Interviewer: The target is a DUF7768 domain-containing protein from Eubacteriales.

Its sequence is: MNNKPWAYVTSAWSADRSRAKRSAKRYCRKLYEAGYTPICPLLSLPEVIDTSNADEYKDYMDMSEDMLRRSRILVVCGSAVDDTVLTDIAIANRFHVASSTMRGVLGVDKNKKEQ

The starting nanobody, numbered sequentially along its chain, is: EVQLVESGGGVVQPGGSLRLSCAASGFTDSIVRMYWYRQAAGIERELIASIVLEFLPKYVDSVKGRFTISRDNSENTMYLQMNSLRAEDTGLYYCASLELLSLRLGIRKEYWGQGTLVTVSS

Modelled complex:
Amino acid sequence: MNNKPWAYVTSAWSADRSRAKRSAKRYCRKLYEAGYTPICPLLSLPEVIDTSNADEYKDYMDMSEDMLRRSRILVVCGSAVDDTVLTDIAIANRFHVASSTMRGVLGVDKNKKEQ
Amino acid sequence: EVQLVESGGGVVQPGGSLRLSCAASGFTDSIVRMYWYRQAAGIERELIASIVLEFLPKYVDSVKGRFTISRDNSENTMYLQMNSLRAEDTGLYYCASLELLSLRLGIRKEYWGQGTLVTVSS
Repeated sequence: MNNKPWAYVTSAWSADRSRAKRSAKRYCRKLYEAGYTPICPLLSLPEVIDTSNADEYKDYMDMSEDMLRRSRILVVCGSAVDDTVLTDIAIANRFHVASSTMRGVLGVDKNKKEQ
Repeated sequence: EVQLVESGGGVVQPGGSLRLSCAASGFTDSIVRMYWYRQAAGIERELIASIVLEFLPKYVDSVKGRFTISRDNSENTMYLQMNSLRAEDTGLYYCASLELLSLRLGIRKEYWGQGTLVTVSS
């Protein structure tokens, strides 16, 4: 039984798909190492779903939203906020899924103590 | 109807501080992203800071380190703390917001406040 909480990874995708894919893999690896189950539809669904087709894009959005609603936390990775990231943040907010940055989840602020 | 009301502008001396507020009301869904713009006389309006919900603040270089944007999502109020003010910061400061009306269709609407005047004079 997998007891690792789901961390939904969102990051900018629109500029350079190959670079975005490589970055998302790194983000997912870091979250796995931190004890999370990384959930990243951007790494898998575009391989089999044509997101330039309107009907298939709607399905992509529905499946991604369902995965996000089931996640413990949304993790915003990277510095860019494109439409993909903005949409994921809005979905998380609507369904009361906590949102954080990668730094916030990994605790890289050495001066901050947990309560 | 969505309304954005700015407040907190005024006259200050160089090196002084001001805190601007922008209260949002009348929205039907969430206001996801909010912005501060400023406009000096004879110049096009300039984006100076933005925030997504209560996090991910962004700034233009000219205000970075001096201005701090924040947002209380529960009260739908955004703030701009302006420190170390300079004469070039003088202008009309606008609040703007982005509401996502349909996430699936990508339908979005932008709203603008009427502005609050900041004068930095020696």

All structures and outcomes here are computed predictions, untested by experiment. What happens with isoleucine in place of the binder's Phe55, in CDR2?

Designer: It is predicted to diminish binding. Phe55 rests against the target's Val76, Ile89, Ser99 and Thr101, where strands meet a helix. The variant has no reliable pose, so I can only infer that the smaller side chain fills this space less well in this design.

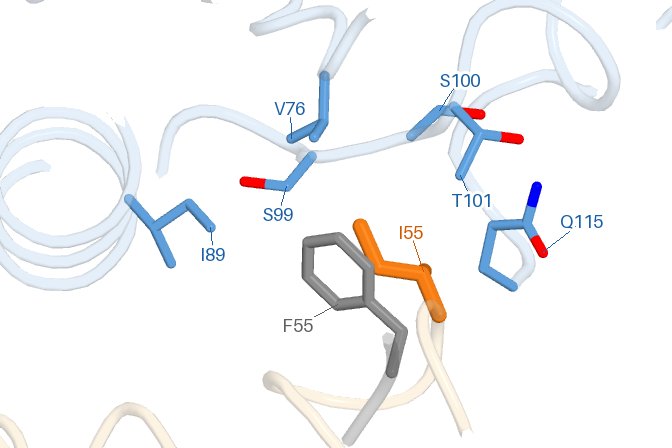
Isoleucine (orange) in place of Phe55 (gray), with target residues in blue, including Val76, Ile89, Ser99 and Thr101. Throughout, dashed lines are the polar contacts of just the one model drawn; only those that persist from model to model count as bonds in the text.

Interviewer: What about phenylalanine in place of Val52 and asparagine in place of Phe55, with glutamine in place of Leu103 in CDR3?

Designer: Together they are predicted to destabilize the complex severely. All three original residues make packing contacts, Val52 with the target's Leu86 and Ile89, and Leu103 with its Ala90, Ile91 and Arg94. The variant cannot be placed with confidence. Added bulk and lost hydrophobicity are both plausible causes.

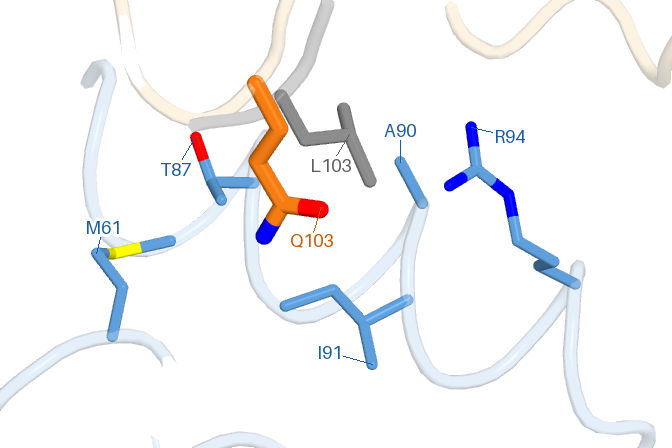
Glutamine in place of Leu103, overlaid on the incumbent's pose, near target Ala90, Ile91 and Arg94.

Interviewer: And methionine in place of Val32, in CDR1?

Designer: Predicted binding diminishes sharply. Val32 sits against Leu86 and Ala90 on a target helix. No trustworthy pose emerges for methionine, but a longer side chain may not fit so close to the helix.

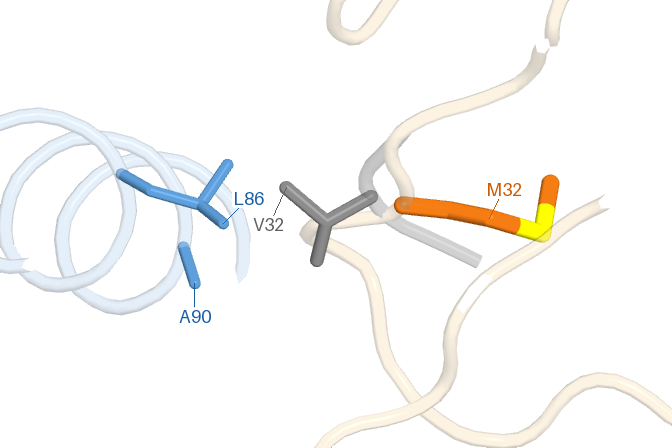
Methionine in place of Val32, overlaid on the incumbent's pose, beside target Leu86 and Ala90.

Interviewer: How does histidine in place of Leu103 fare?

Designer: It is predicted to destabilize the complex, and its placement is uncertain. The target's Ala90 and Ile91 offer leucine a nonpolar surface, which probably suits a polar ring less well.

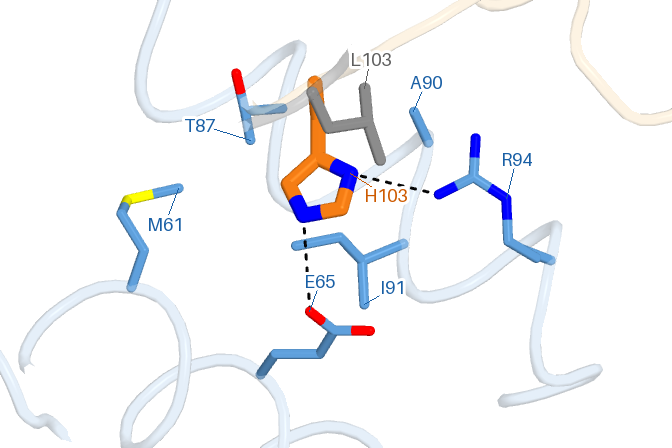
Histidine in place of Leu103, with target residues including Ala90, Ile91 and Arg94.

Interviewer: What does tryptophan in place of Leu56 do in CDR2?

Designer: That mutation is predicted to diminish binding greatly. Leu56 touches Val76 on a target strand. Tryptophan is also hydrophobic but may be too large here, though there is no dependable pose to show it.

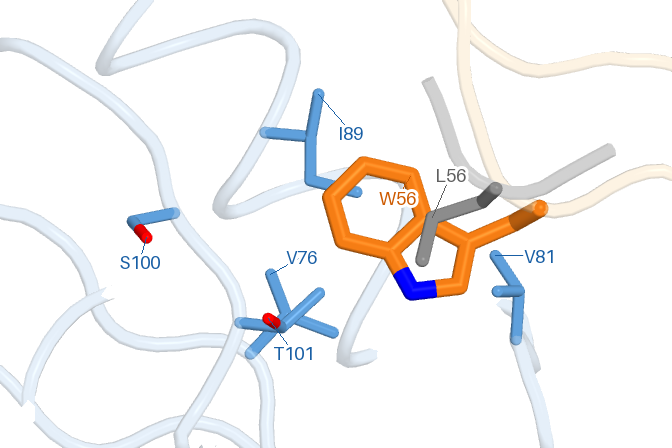
Tryptophan in place of Leu56, near target Val76, Val81 and Thr101.

Interviewer: Suppose tryptophan in place of Leu56 comes with two CDR3 mutations, glutamine in place of Leu98 and tyrosine in place of Leu103?

Designer: The complex is predicted to be strongly destabilized. Leu98 only grazes the target's Leu86, while the other two leucines make firmer contacts, and the new arrangement is unresolved. The tryptophan is costly by itself, so this says little about its companions.

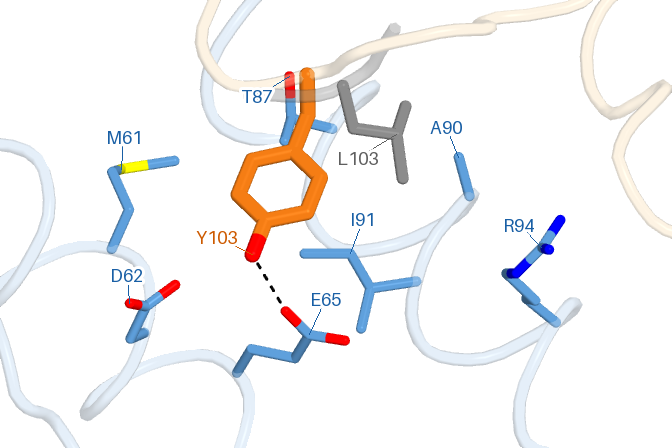
Tyrosine in place of Leu103, with target residues including Glu65, Ala90, Ile91 and Arg94.

Interviewer: And phenylalanine in place of Leu103, alone?

Designer: It is predicted to diminish binding, so the starting design remains the incumbent. I cannot tell whether leucine's contacts with the target's Ala90, Ile91 and Arg94 survive. Since both phenylalanine and histidine lose ground, ring shape may matter as well as polarity.

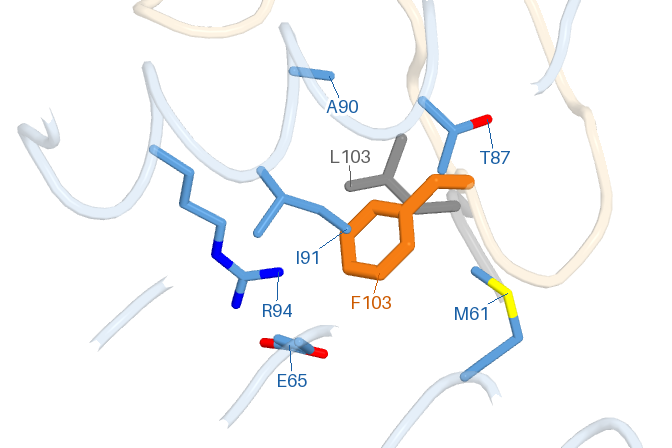
Phenylalanine in place of Leu103, near target Thr87, Ala90, Ile91 and Arg94.

Interviewer: What about asparagine in place of Leu53 in CDR2, isoleucine in place of Phe55 and isoleucine in place of Leu103?

Designer: This variant is predicted to stabilize the complex and becomes the incumbent. Where Leu53 leans on the target's Ile89 and Asn93, Asn53 hydrogen-bonds to its Asn93 and Ser99. Ile55 lies against target Val76, Ser99, Ser100 and Thr101, and Ile103 keeps target Ala90 and Ile91 but loses Arg94.

Elsewhere in the binder, Val32 gains target Ile89, Leu56 gains target Thr101, and Val52 trades target Leu86 for Val81. Ile55 alone is unfavorable, so its effect may depend on its neighbors, but this variant cannot assign credit to any one mutation.

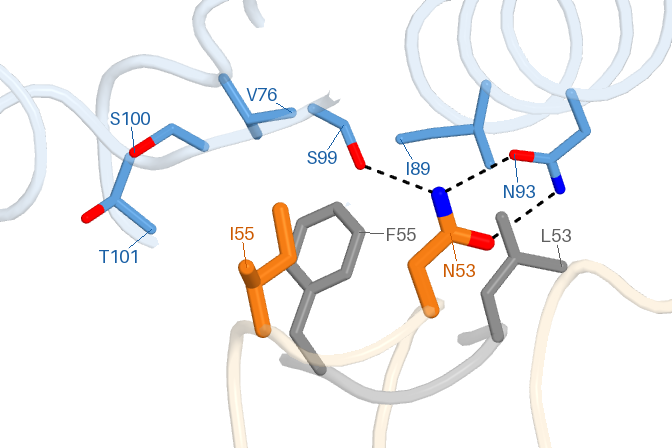
Isoleucine in place of Phe55 and asparagine in place of Leu53, near target Val76, Asn93, Ser99 and Thr101.

Interviewer: On that incumbent, what does aspartate in place of Glu54 do in CDR2?

Designer: It is predicted to boost binding and is carried forward. The side chain shortens and keeps its charge, but neither version holds a steady contact with the target. The binder's Ile103 gains the target's Thr87, yet the contacts offer no direct explanation.

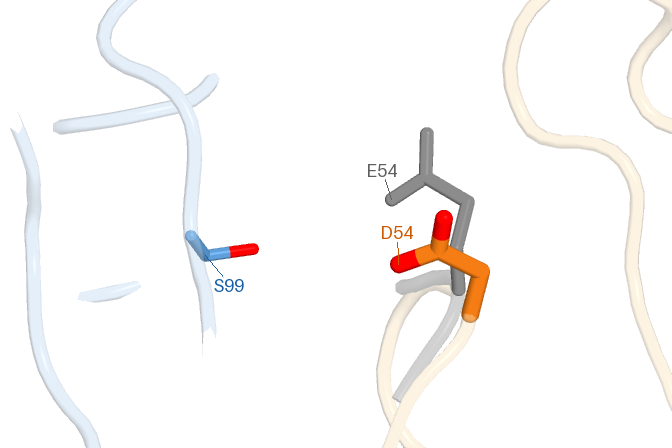
Aspartate in place of Glu54, with target Ser99.

Interviewer: And serine in place of Asn53?

Designer: Binding is predicted to diminish. Asparagine's hydrogen bonds to the target's Asn93 and Ser99 disappear, and serine merely brushes Ile89 and Ser99, probably being too short to bridge the gap. The binder's Asp29 and Ile31 gain backbone hydrogen bonds with target Asn93, while Val52 loses target Ile89.

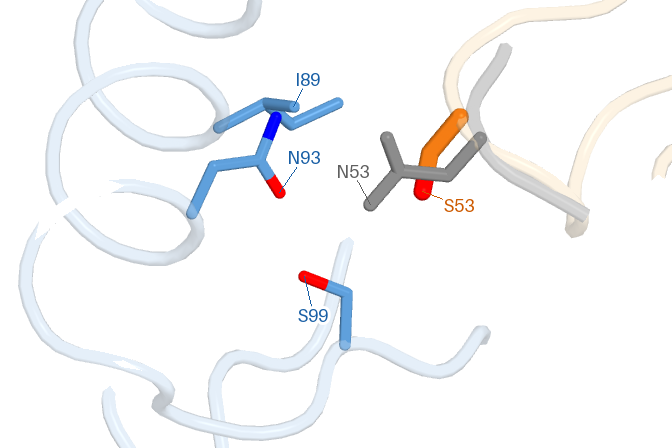
Serine in place of Asn53, with target Ile89, Asn93 and Ser99.

Interviewer: How about valine in place of Arg33, in CDR1?

Designer: Predicted binding is essentially unchanged, so the incumbent stays. Arginine skims the target's Val81 and valine skims its Leu86, while the binder's Ile103 picks up target Arg94. Neither side chain at position 33 seems to contribute much.

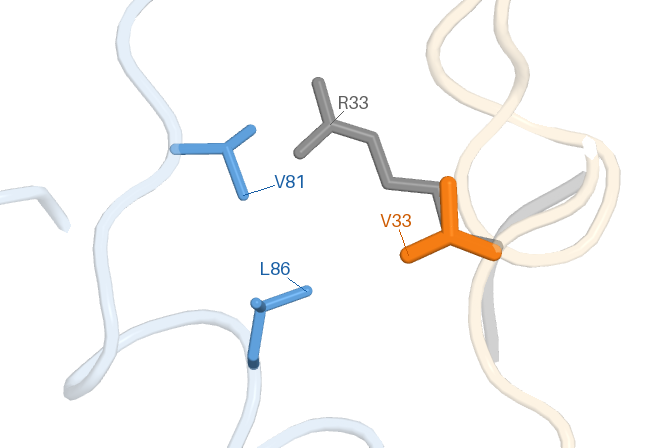
Valine in place of Arg33, with target Val81 and Leu86.

Interviewer: What comes of tryptophan in place of Asp29, in the same loop?

Designer: It is predicted to leave the complex about as stable as before and is not kept. Asp29 hardly reaches the target's Arg94, whereas tryptophan covers its Ala90, Asn93 and Arg94, with a backbone hydrogen bond to Asn93. More contact need not mean a better design, and the contacts do not show why.

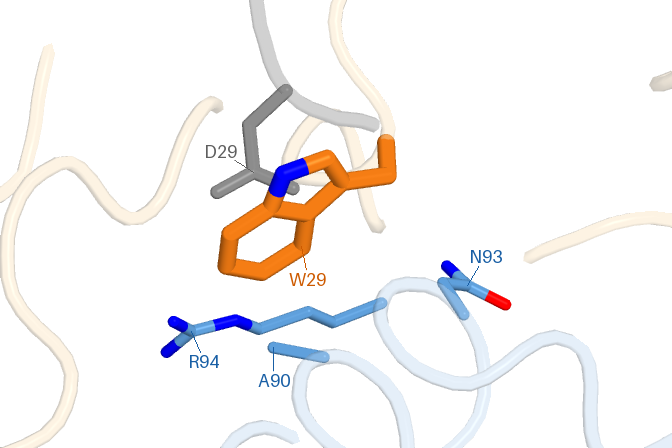
Tryptophan in place of Asp29, with target Ala90, Asn93 and Arg94.

Interviewer: Take proline in place of Ser30 and glutamine in place of Ile31, both in CDR1, with glutamate in place of Asn53. What then?

Designer: A large destabilization is predicted, with no credible pose. In the incumbent, Ser30 has no lasting contact and Ile31 only just meets the target's Asn93. Glutamate may disrupt the hydrogen bonds Asn53 makes, or proline may distort CDR1, but the effects cannot be separated.

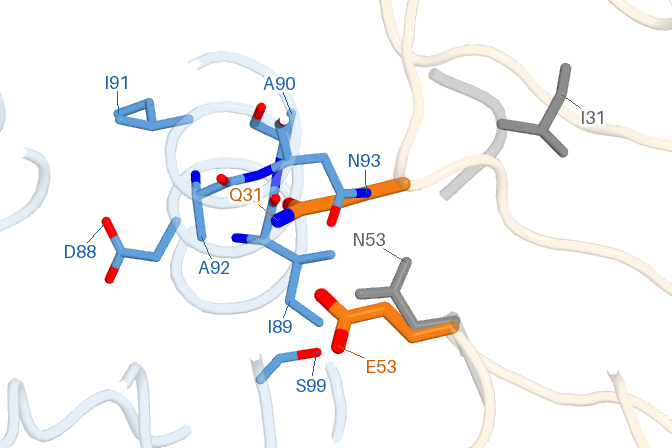
Glutamate in place of Asn53 and glutamine in place of Ile31, overlaid on the incumbent's pose, near target Ile89, Asn93 and Ser99.

Interviewer: And threonine in place of Ile55?

Designer: It is predicted to diminish binding steeply. Ile55 covers Val76, Ser99, Ser100 and Thr101 on the target's strands. Threonine is similarly branched but smaller and more polar. Its pose is uncertain, but I infer that this patch favors nonpolar bulk despite its hydroxyl groups.

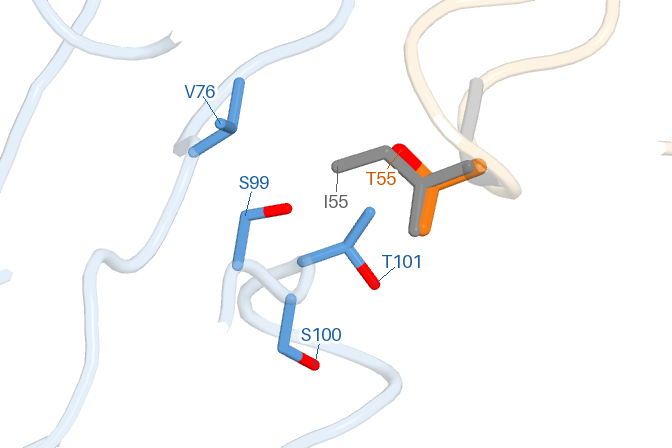
Threonine in place of Ile55, overlaid on the incumbent's pose, with target Val76, Ser99, Ser100 and Thr101.

Interviewer: What about leucine in place of Val32, methionine in place of Arg33 and arginine in place of Val52?

Designer: That combination is predicted to destabilize the complex greatly. Val32 contacts the target's Ile89 and Ala90, Val52 contacts its Val81 and Ile89, and Arg33 is peripheral. With no reliable pose, I can only suggest that leucine crowds the helix or that arginine brings charge into a hydrophobic patch.

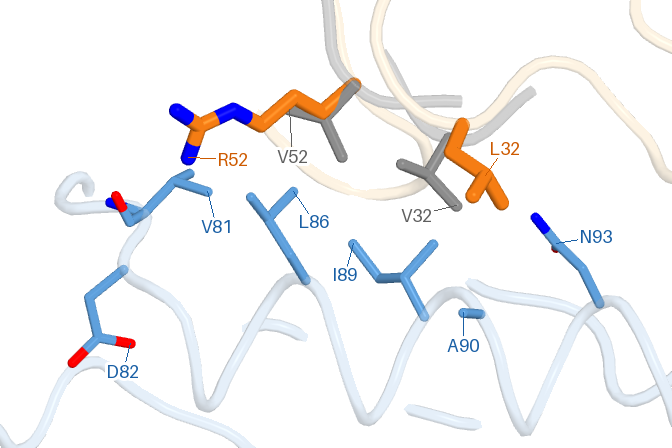
Arginine in place of Val52 and leucine in place of Val32, overlaid on the incumbent's pose, near target Val81, Leu86, Ile89 and Ala90.

Interviewer: What happens with leucine in place of Asn53, restoring the starting residue?

Designer: Predicted binding is greatly diminished. Leucine again rests on the target's Ile89 and Asn93, but its side chain cannot hydrogen-bond. Val32 also loses target Ile89, Val52 loses target Val81, and Ile55 loses target Val76. This isolates Asn53 as important in the incumbent, perhaps because its hydrogen bonds align the surrounding hydrophobic residues.

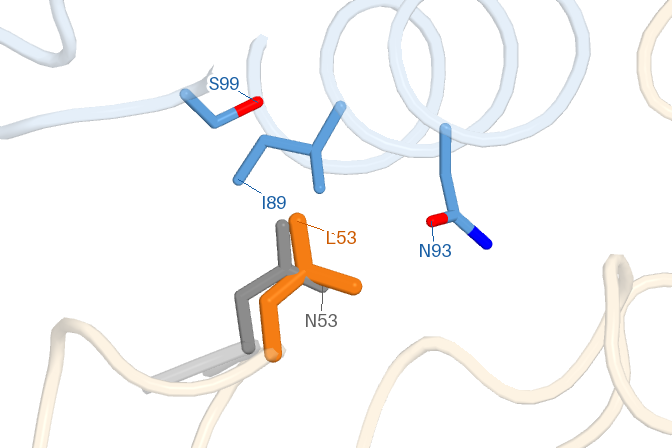
Leucine in place of Asn53, with target Ile89, Asn93 and Ser99.

Interviewer: And tyrosine in place of Val32?

Designer: The mutation is predicted to destabilize the complex heavily. Valine fits against the target's Ile89 and Ala90, while the tyrosine variant has no clear placement. As with methionine, limited room is the likely reason.

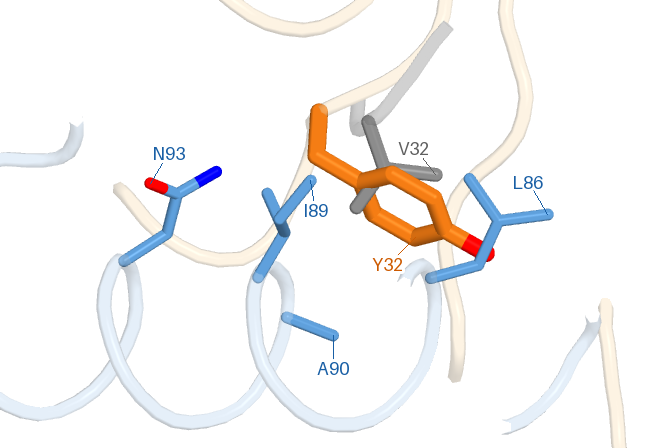
Tyrosine in place of Val32, with target Leu86, Ile89, Ala90 and Asn93.

Interviewer: How does phenylalanine in place of Leu100 fare, in CDR3?

Designer: It is predicted to boost binding, giving a new incumbent. Leucine touches the target's Leu86 and Ala90. Phenylalanine keeps both and adds Thr87, which the binder's Ile103 gives up. The broader ring may cover this face of the helix more fully.

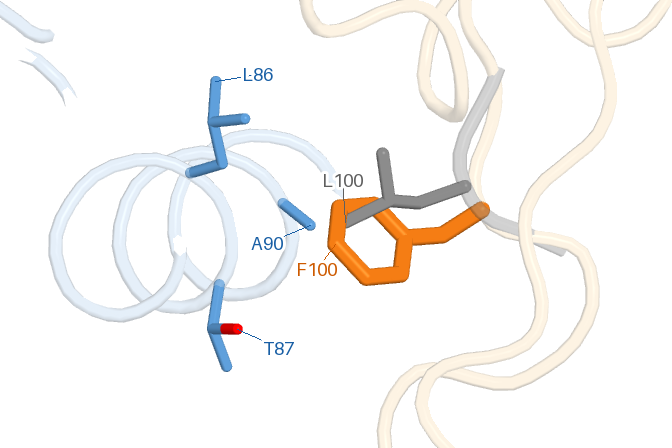
Phenylalanine in place of Leu100, with target Leu86, Thr87 and Ala90.

Interviewer: And threonine in place of Ile31?

Designer: Predicted binding holds about level, and Ile31 stays. Both residues make a backbone hydrogen bond with the target's Asn93, which probably depends little on which of these side chains is present.

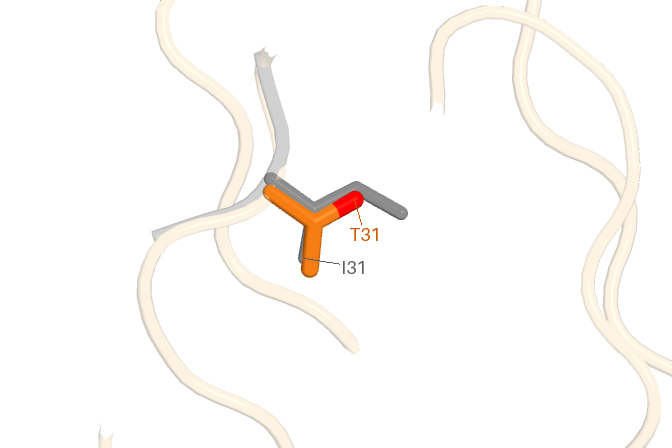
Threonine in place of Ile31, with no target residue near enough to draw.

Interviewer: Which design comes out best overall?

Designer: The one with asparagine in place of Leu53, aspartate in place of Glu54, isoleucine in place of Phe55, phenylalanine in place of Leu100 and isoleucine in place of Leu103. Together they are predicted to boost binding greatly over the start, with moderate confidence in the modelled interface.

Its sequence is: EVQLVESGGGVVQPGGSLRLSCAASGFTDSIVRMYWYRQAAGIERELIASIVNDILPKYVDSVKGRFTISRDNSENTMYLQMNSLRAEDTGLYYCASLEFLSIRLGIRKEYWGQGTLVTVSS

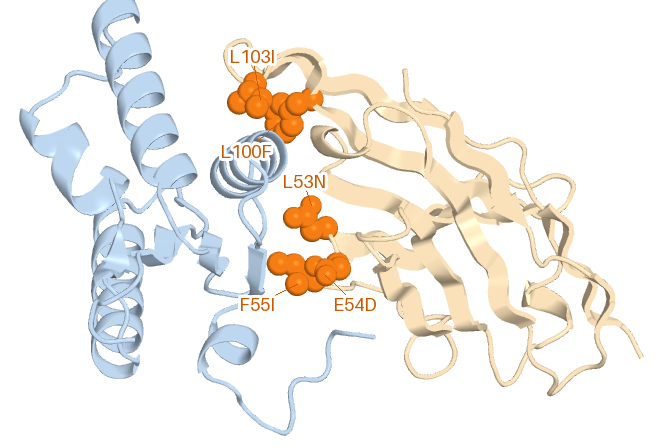
The final complex, with the target pale blue, the binder pale orange and side chains that differ from the start as orange spheres.

Interviewer: So what does this target want from a binder?

Designer: The predictions favor closely fitted hydrophobic cover for the target helix around Leu86 to Ile91 and the neighboring strands. In the binder, that means compact valines at 32 and 52, aliphatic side chains at 55, 56 and 103, and an aromatic ring at 100. Beside these, they favor asparagine at 53, linking the target's Asn93 and Ser99, and aspartate at 54, for unclear reasons.

The binder's Ile31 adds a backbone hydrogen bond with target Asn93. Its Arg104 forms salt bridges with target Asp62 and Glu65, despite lying near target Lys58, and its Arg108 pairs with target Asp83, although no variant tests either arginine.

The predictions argue against larger side chains at binder position 32, tryptophan at 56, rings at 103, threonine at 55, and serine or leucine at 53.